Nanobody recognition of a cyanobacterial DUF5678 domain

A glutamine on one of the target's helices stands out in this site, with binder side chains gathered around it and a strand bearing leucines and serines nearby. The target is a DUF5678 domain-containing protein from Cyanophyceae, possibly just one domain of it, and the binder is a nanobody. All structures and outcomes here are unverified predictions from a structural model.

The target sequence is: MRTQYNSPEDFISAIQTALECGDHATAQQISTQATENYPHHKQLLKYAHVLAPPKISIDKRPLHRDTQANQNWIKENRNEYKGQWVALRNGQLLSSASSAKELIEQLGDTKGIFLTAIY

The starting nanobody is: QVQLQESGGGLVQPGGSLRLSCAASGSTLPPYNMGWYRQVPGKERELVATILFFGNTNFADSARGRFTISRGNAKNTVYLQMNNLKPEDTAVYYCWSFVPGKRGGNTWGQGTQVTVSS

Modelled complex:
């Protein structure tokens, strides 16, 4: 599957939805992917510019922060999601399902997404 | 909480097309993820297609290449365009949504019947 989005407008809507949910990390990731798929689309380039992540650091803190954020989310939400599978990125719940298979089917591409059962 | 209303089902001949629609209401913000499941009587509900808040779309193998999924501008609607329909596509089609948080979760609509028969 070479294309995961149907149009530049789908990317724009996904960026807007992430921003409306307060998930700026996800909005940044979507904007980066959008410019990979539509490298000459002016509006997507504007979103990517505005949402650009800070300059890459040799410091591993961003990866460490993602792990901590996910673990904090699990601690705070365990009782509500007990018995379910959850998909987390940077402390944000992306989806939940009754099985890992269903969760993976809902998400498709799980790159950069932490999947776990909640006991 | 979130309520989902499907439309567009019906009877169609093999090789035909249908467009399913689903509208979400009961919240000021659109659902995070939306999609479609289907169920044949006596079988488990199966995923057909999803569209995520990222804009990513995913399809079951049986739908890939024949179906497309999209959201309306306000993001509270989802559409499933079904082309080249086959008798094995006959099922009740359920709209699905996911909203994160304590007031959210997974929601399915009441379903719309799709029948593919000559």
């Amino acid at each position: 599957m070479r294309t995961q989005y149907n149009s530049p407008e789908d990317f724009i809507s996904a960026i807007q939805t992430a921003l409306e949910c307060g998930d700026h990390a996800t909005a940044q990731q979507i904007s980066t992917q959008a410019t990979e798929n539509y490298p000459h689309h002016k509006q997507l380039l504007k979103y990517a510019h505005v949402l650009a992540p800070p300059k890459i650091s040799i410091d591993k803190r961003p990866l460490h922060r993602d792990t901590q954020a996910n673990q904090n989310w699990i601690k705070e939400n365990r009782n509500e999601y007990k018995g379910q599978w959850v998909a987390l990125r940077n402390g944000q719940l992306l989806s939940s399902a009754s099985s890992a298979k269903e969760l993976i089917e809902q998400l498709g591409d799980t790159k950069g997404i932490f999947l776990t059962a909640i006991y | 909480q979130v309520q989902l209303q499907e439309s567009g089902g019906g009877l169609v001949q093999p090789g035909g097309s249908l467009r399913l629609s689903c509208a979400a209401s009961g919240s000021t913000l659109p659902p995070y993820n939306m999609g479609w499941y289907r169920q044949v009587p006596g079988k488990e509900r199966e995923l057909v297609a999803t569209i995520l808040f990222f804009g990513n779309t995913n399809f079951a193998d049986s739908a890939r290449g024949r179906f497309t999924i999209s959201r309306g501008n306000a993001k509270n609607t989802v559409y499933l365009q079904m082309n080249n329909l086959k008798p094995e596509d006959t099922a009740v089609y359920y709209c699905w949504s996911f909203v994160p948080g304590k007031r959210g979760g997974n929601t399915w609509g009441q379903g719309t019947q799709v029948t593919v028969s000559s």

Numbering is sequential along each chain and follows no antibody scheme. The glutamine is target Gln106, contacted by binder Tyr37, Leu47, Thr50 and Trp96. Replacements are always in the binder, and each trial is made on and compared with the reference, the best design so far.

The first trial, Lys102Arg in CDR3, is predicted to be harmless. Lysine lies against target Glu80, and arginine, also long and positive, does the same while adding a backbone hydrogen bond. The binder shifts and its Tyr32 leaves target Leu94, perhaps offsetting that gain. The starting design remains the reference.

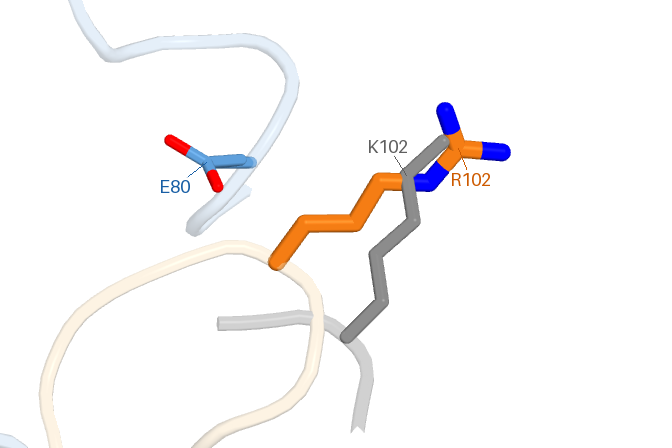
Lys102Arg beside target Glu80, with the old side chain gray, the new one orange and target residues blue. Here and below, any dashes link polar atoms that lie close in one sampled model; some don't hold up in repeat predictions, and the text doesn't count them.

Leu52Ile with Phe53Trp, both in CDR2, makes no appreciable difference. Leucine rested on target Leu107 and phenylalanine on target Thr26; isoleucine only grazes target Gln106, and tryptophan finds no stable partner. These contacts do not explain the tolerance, and the pair is not kept.

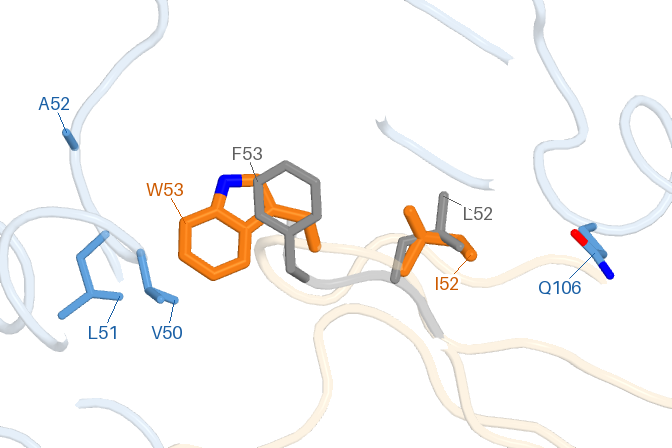
Leu52Ile and Phe53Trp with target Val50, Leu51, Ala52 and Gln106.

Lys102His is also predicted to be harmless, and the reference stands. The shorter histidine merely brushes target Glu80 and Tyr81, but in the shifted pose the backbone of binder Arg103 bonds to Glu80, possibly compensating.

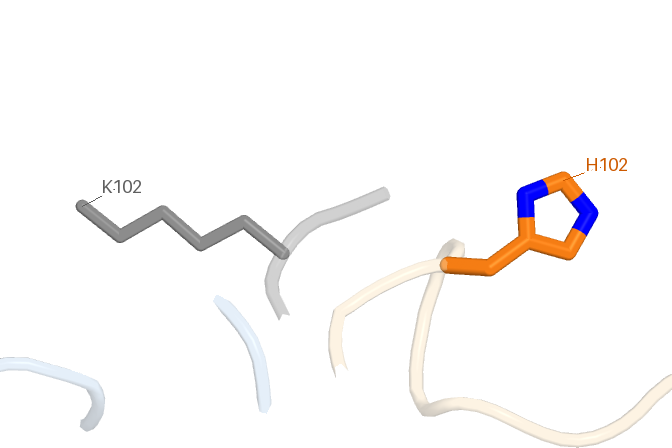
Lys102His, with no target residue close enough to be drawn.

Trp96Gln, at the base of CDR3, is inferior by the score. Tryptophan lays its broad ring against target Gln106, whereas the variant cannot be placed on the target with confidence. A smaller, polar side chain probably cannot supply that surface.

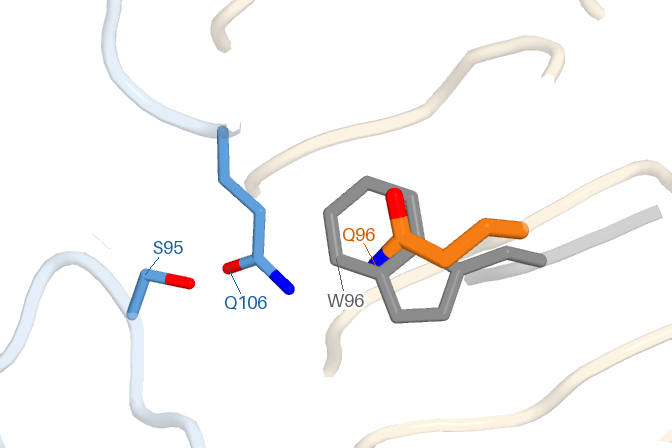
Trp96Gln with target Ser95 and Gln106.

Phe98Ile, also in CDR3, is predicted to be harmful. Phenylalanine covers the target strand from Leu93 through Ser96, and with isoleucine no reliable pose emerges. Both are hydrophobic, so the ring's reach and flatness seem to matter.

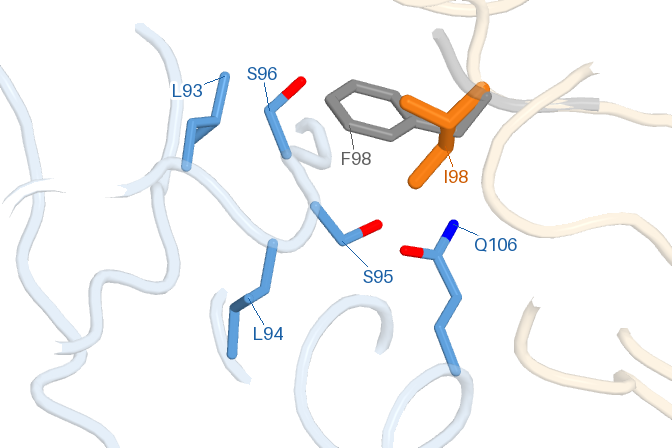
Phe98Ile with target Leu93, Leu94, Ser95, Ser96 and Gln106.

Phe54Tyr and Thr57Pro together, in CDR2, leave the prediction about level. Phenylalanine only skimmed target Arg89, while tyrosine settles on target Pro54 and Leu94 as the binder moves. Position 57 has no lasting contact either way. The new packing brings no net gain, and neither replacement is retained.

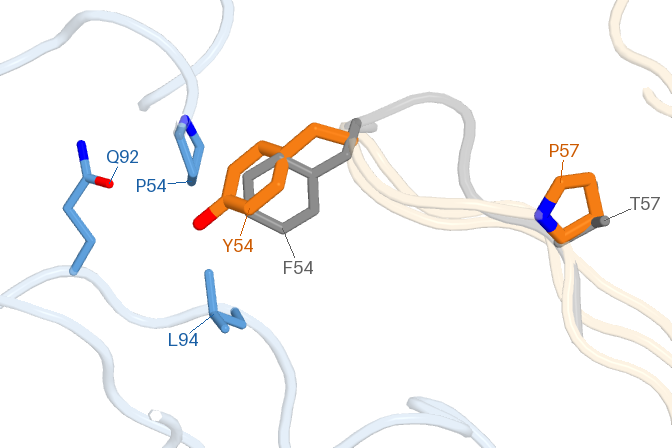
Phe54Tyr and Thr57Pro with target Pro54, Gln92 and Leu94.

Pro30Ser in CDR1 is predicted to be helpful and gives a new reference. Neither residue holds a steady target contact, so the effect is presumably indirect, perhaps through freeing a backbone constrained by proline. In the adjusted pose, binder Phe53 meets target Gln92 and binder Asn106 bonds to target Gln106, while binder Tyr32 and Phe98 release target Leu94.

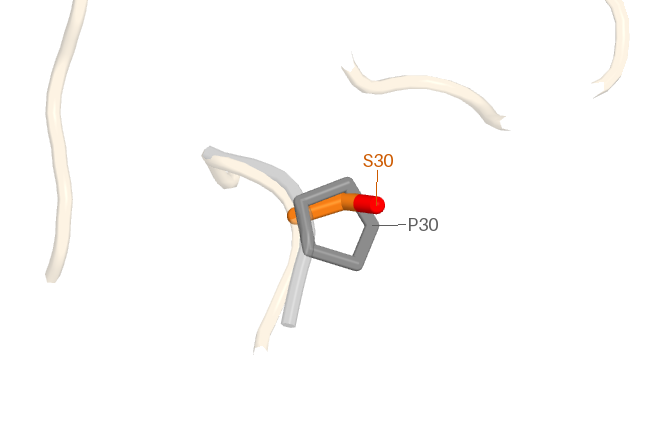
Pro30Ser, with no target residue near enough to appear.

Thr50Ala in CDR2 is predicted to be harmless, though it is not adopted. Threonine presses against target Gln106 and hydrogen-bonds to its backbone; alanine has no hydroxyl and hardly reaches it. That bond appears dispensable, perhaps because other residues also hold the glutamine.

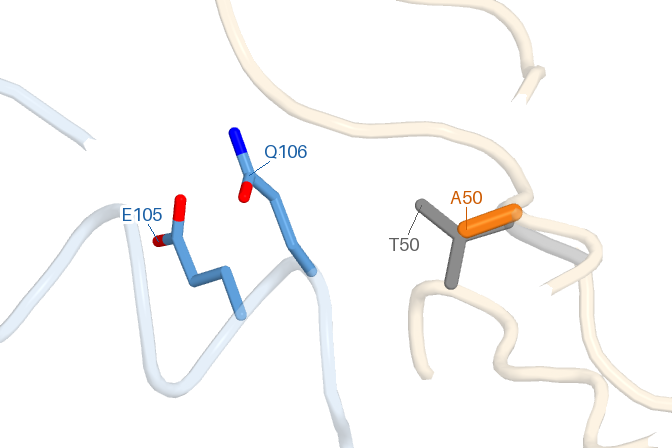
Thr50Ala with target Glu105 and Gln106.

By the score, Lys102Tyr is inferior. In this reference the lysine both lies against target Glu80 and forms a backbone hydrogen bond with it, while tyrosine keeps only a glancing contact. Binder Tyr37 and Asn58 gain hydrogen bonds, but binder Phe53 and Phe54 come off target Leu94. Since histidine was tolerated earlier, the bulkier ring and the accompanying shift seem likelier causes than lost charge alone.

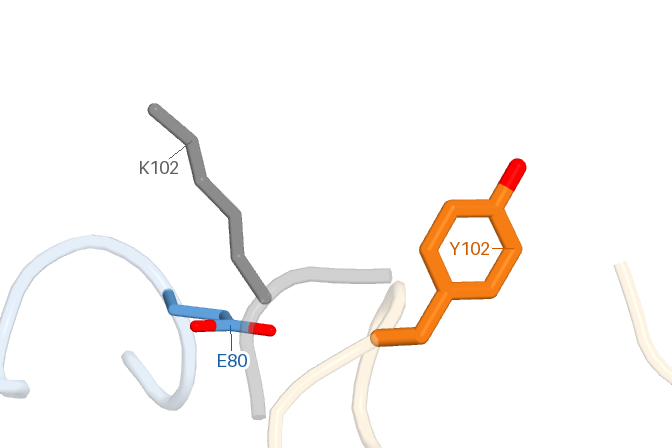
Lys102Tyr beside target Glu80.

Phe53Leu in CDR2 with Asn106Phe in CDR3 is predicted to be very harmful. The original phenylalanine sat on target Gln92 and Leu94, and the asparagine bonded to target Gln106 and the backbone of target Ser96. The variant has no dependable pose. One replacement removes a ring and the other a hydrogen-bonding amide, and their effects cannot be separated.

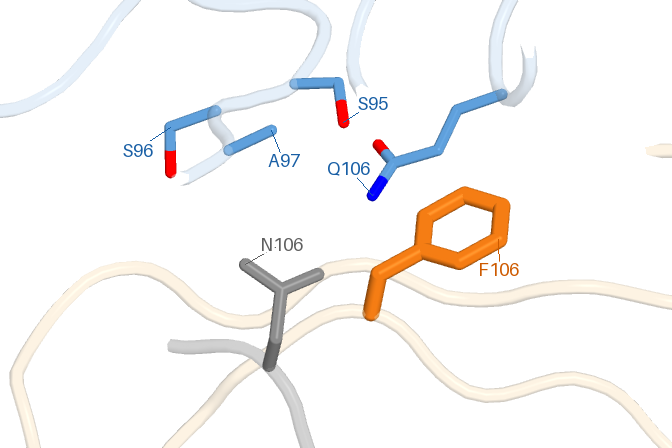
Asn106Phe with target Ser95, Ser96, Ala97 and Gln106.

Asn106Ser alone is inferior by the score. Serine is still polar, yet it makes neither of the asparagine's bonds and only skims target Ser96 and Gln106. Bridging them probably takes the longer amide.

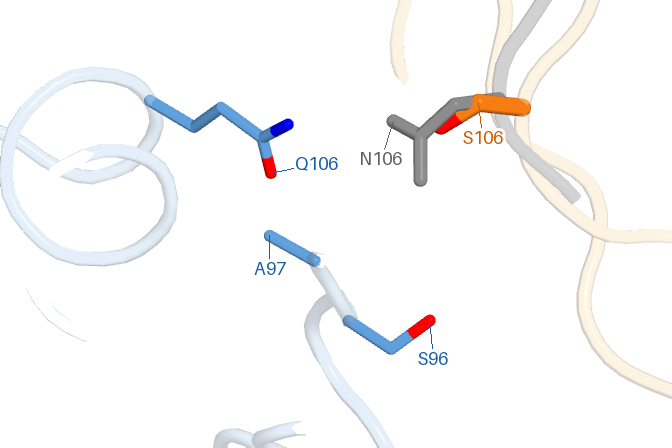
Asn106Ser with target Ser96, Ala97 and Gln106.

Pro100Lys with Lys102Arg, in CDR3, is predicted to be harmful. Where proline brushed target Tyr81 and Leu93, lysine bonds to target Gln92, but arginine largely lets go of target Glu80. Despite gains elsewhere, binder Phe53 and Phe54 again leave target Leu94. Arginine was harmless earlier, which casts suspicion on position 100, though the reference has since changed.

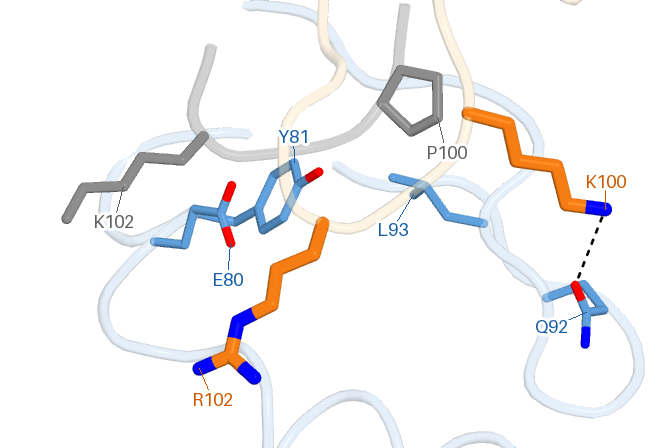
Pro100Lys and Lys102Arg with target Glu80, Tyr81, Gln92 and Leu93.

Phe54Tyr on its own is superior by the score and is carried forward. Both rings lie against target Arg89 and Leu94, and binder Tyr37 recovers a hydrogen bond to target Glu102. A hydroxyl may suit the polar surroundings of an arginine, although it makes no evident bond. The earlier neutral result included Thr57Pro and lacked Ser30, so context may matter.

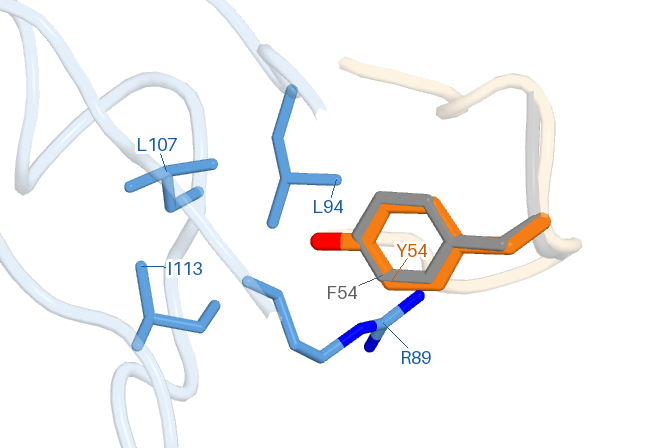
Phe54Tyr with target Arg89, Leu94, Leu107 and Ile113.

Pro31Val in CDR1 with Gly101Glu in CDR3 is predicted to be helpful, and both enter the reference. Proline had no steady partner, whereas valine nestles against target Gln16, Gln43 and Tyr47. It also makes a backbone hydrogen bond to Gln43, and unlike proline it has an amide hydrogen to offer. Glutamate loses the backbone bond that glycine made to target Tyr81. As the binder shifts, its Phe53 gains target Lys46 and Tyr47, while bonds to target Glu80 and Glu102 lapse. Engaging these helices plausibly outweighs the losses, but neither replacement is tested alone.

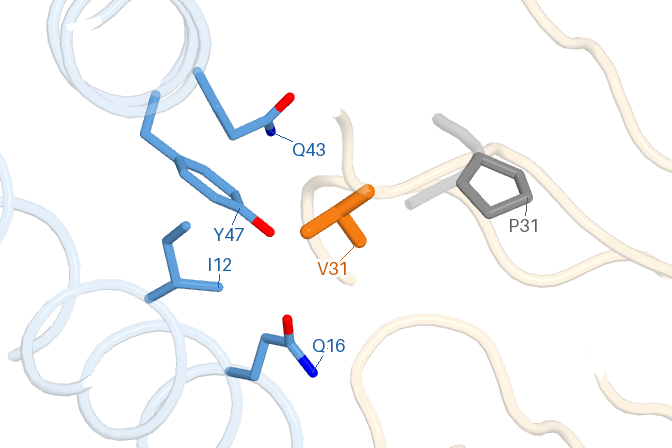
Pro31Val with target Ile12, Gln16, Gln43 and Tyr47.

Asn56Asp in CDR2 is far inferior by the score. Asparagine lightly touches target His24 and Asp109, and aspartate keeps no stable contact, possibly because the two carboxylates repel. Binder Asn58 exchanges its hydrogen-bond partners, and the salt bridge from framework Lys75 to target Glu9 disappears.

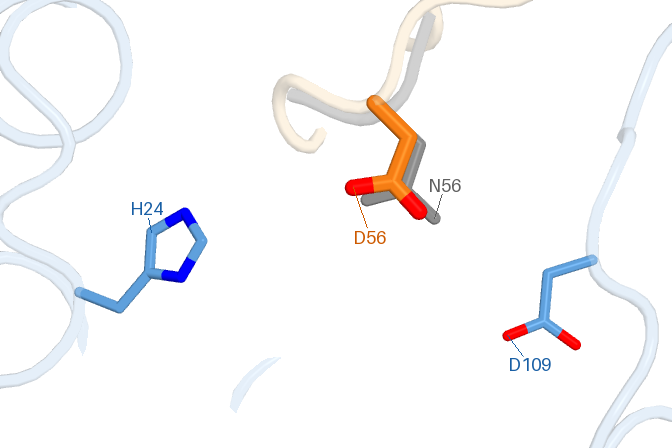
Asn56Asp with target His24 and Asp109.

Ser30Pro in CDR1 with Phe53Asn in CDR2 is predicted to be strongly harmful. The restored proline rests on target Leu19 and Tyr47, where serine only grazed target Gln43. However, phenylalanine spanned target Lys46, Tyr47, Val50 and Leu94, and asparagine keeps just Val50, bonding to its backbone. Binder Val31 also loses target Gln16 and Gln43. Both the missing ring and the stiffer loop may contribute.

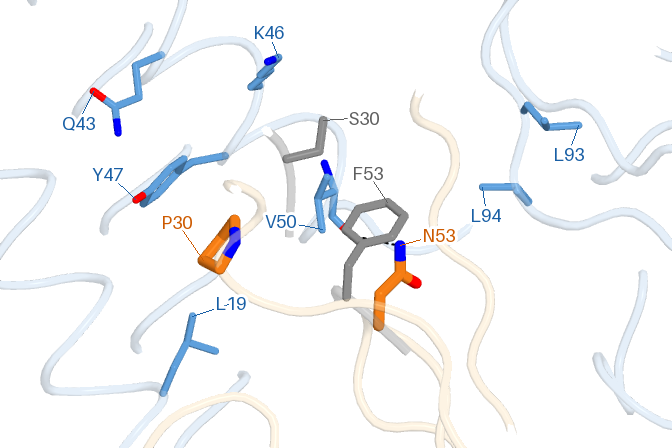
Ser30Pro and Phe53Asn with target Leu19, Gln43, Lys46, Tyr47, Val50, Leu93 and Leu94.

For Tyr54Phe in CDR2 with Pro100Trp in CDR3, the predicted harm is large. Tyrosine lay on target Val50 and Leu94, and proline just touched target Lys46, Tyr81 and Leu93; the variant yields no trustworthy pose. Tryptophan may crowd this edge or distort the loop, but the pair also undoes a helpful replacement.

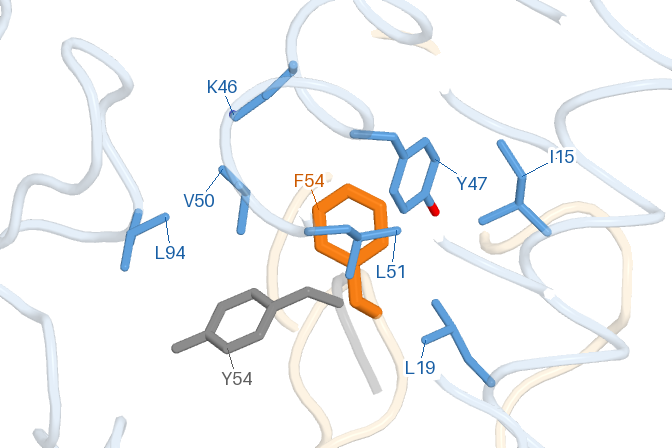
Tyr54Phe with target Ile15, Leu19, Lys46, Tyr47, Val50, Leu51 and Leu94.

Tyr54Phe combined with Phe98Asn in CDR3 is far inferior by the score. Position 54 keeps target Leu94 but loses Val50, and asparagine scarcely meets target Ser95 and Ser96, which phenylalanine covered along with Leu93. Binder Pro100 moves onto the strand, while binder Val31 leaves target Gln16 and Gln43. The result agrees with Phe98Ile in suggesting that the strand needs a ring, though the blame may be shared.

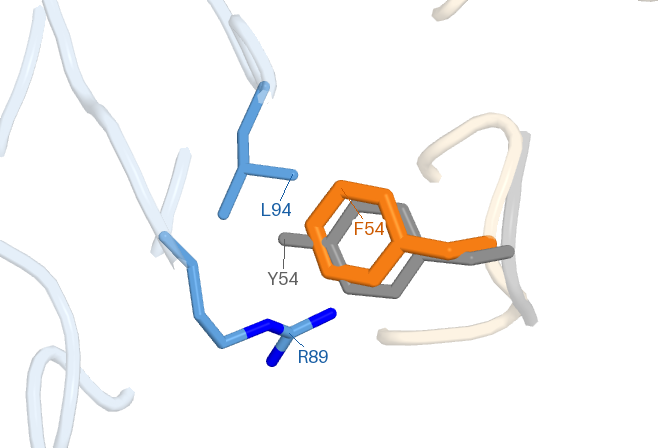
Tyr54Phe with target Arg89 and Leu94.

The best design overall carries Pro30Ser, Pro31Val, Phe54Tyr and Gly101Glu. It is far superior to the start by the score, and its interface is predicted with confidence.

Its sequence is: QVQLQESGGGLVQPGGSLRLSCAASGSTLSVYNMGWYRQVPGKERELVATILFYGNTNFADSARGRFTISRGNAKNTVYLQMNNLKPEDTAVYYCWSFVPEKRGGNTWGQGTQVTVSS

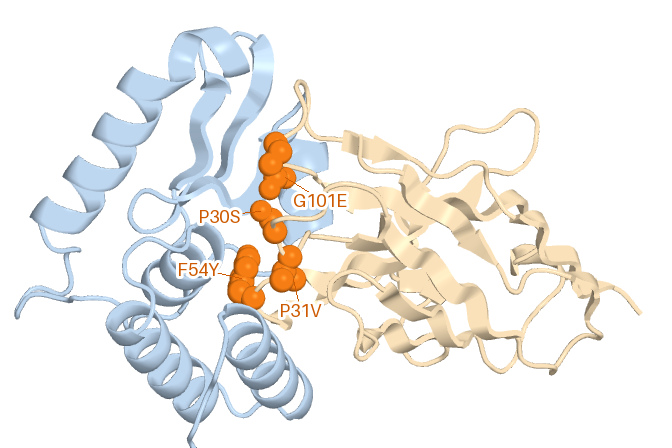
The final complex, with the target pale blue, the binder pale orange and the side chains that differ from the start as orange spheres.

For this target, the predictions favor aromatic cover at the core: binder Trp96 on target Gln106, Phe98 along target Leu93, Ser95 and Ser96, and Phe53 and Tyr54 over target Val50 and Leu94. They favor serine at binder position 30 and, in company with Glu101, a compact valine at 31 against target Gln16, Gln43 and Tyr47. Asparagine is preferred at binder positions 56 and 106. Hydrogen bonds from binder Asn33, Tyr37 and Asn58 and the Lys75 salt bridge complete the modelled interface, though they are not tested directly.

The predictions weigh against smaller side chains at binder positions 96 and 98, a negative charge at 56 near target Asp109, and tyrosine at 102. Less certainly, since these replacements come only in pairs, they disfavor losing the ring at 53 or placing a large residue at 100.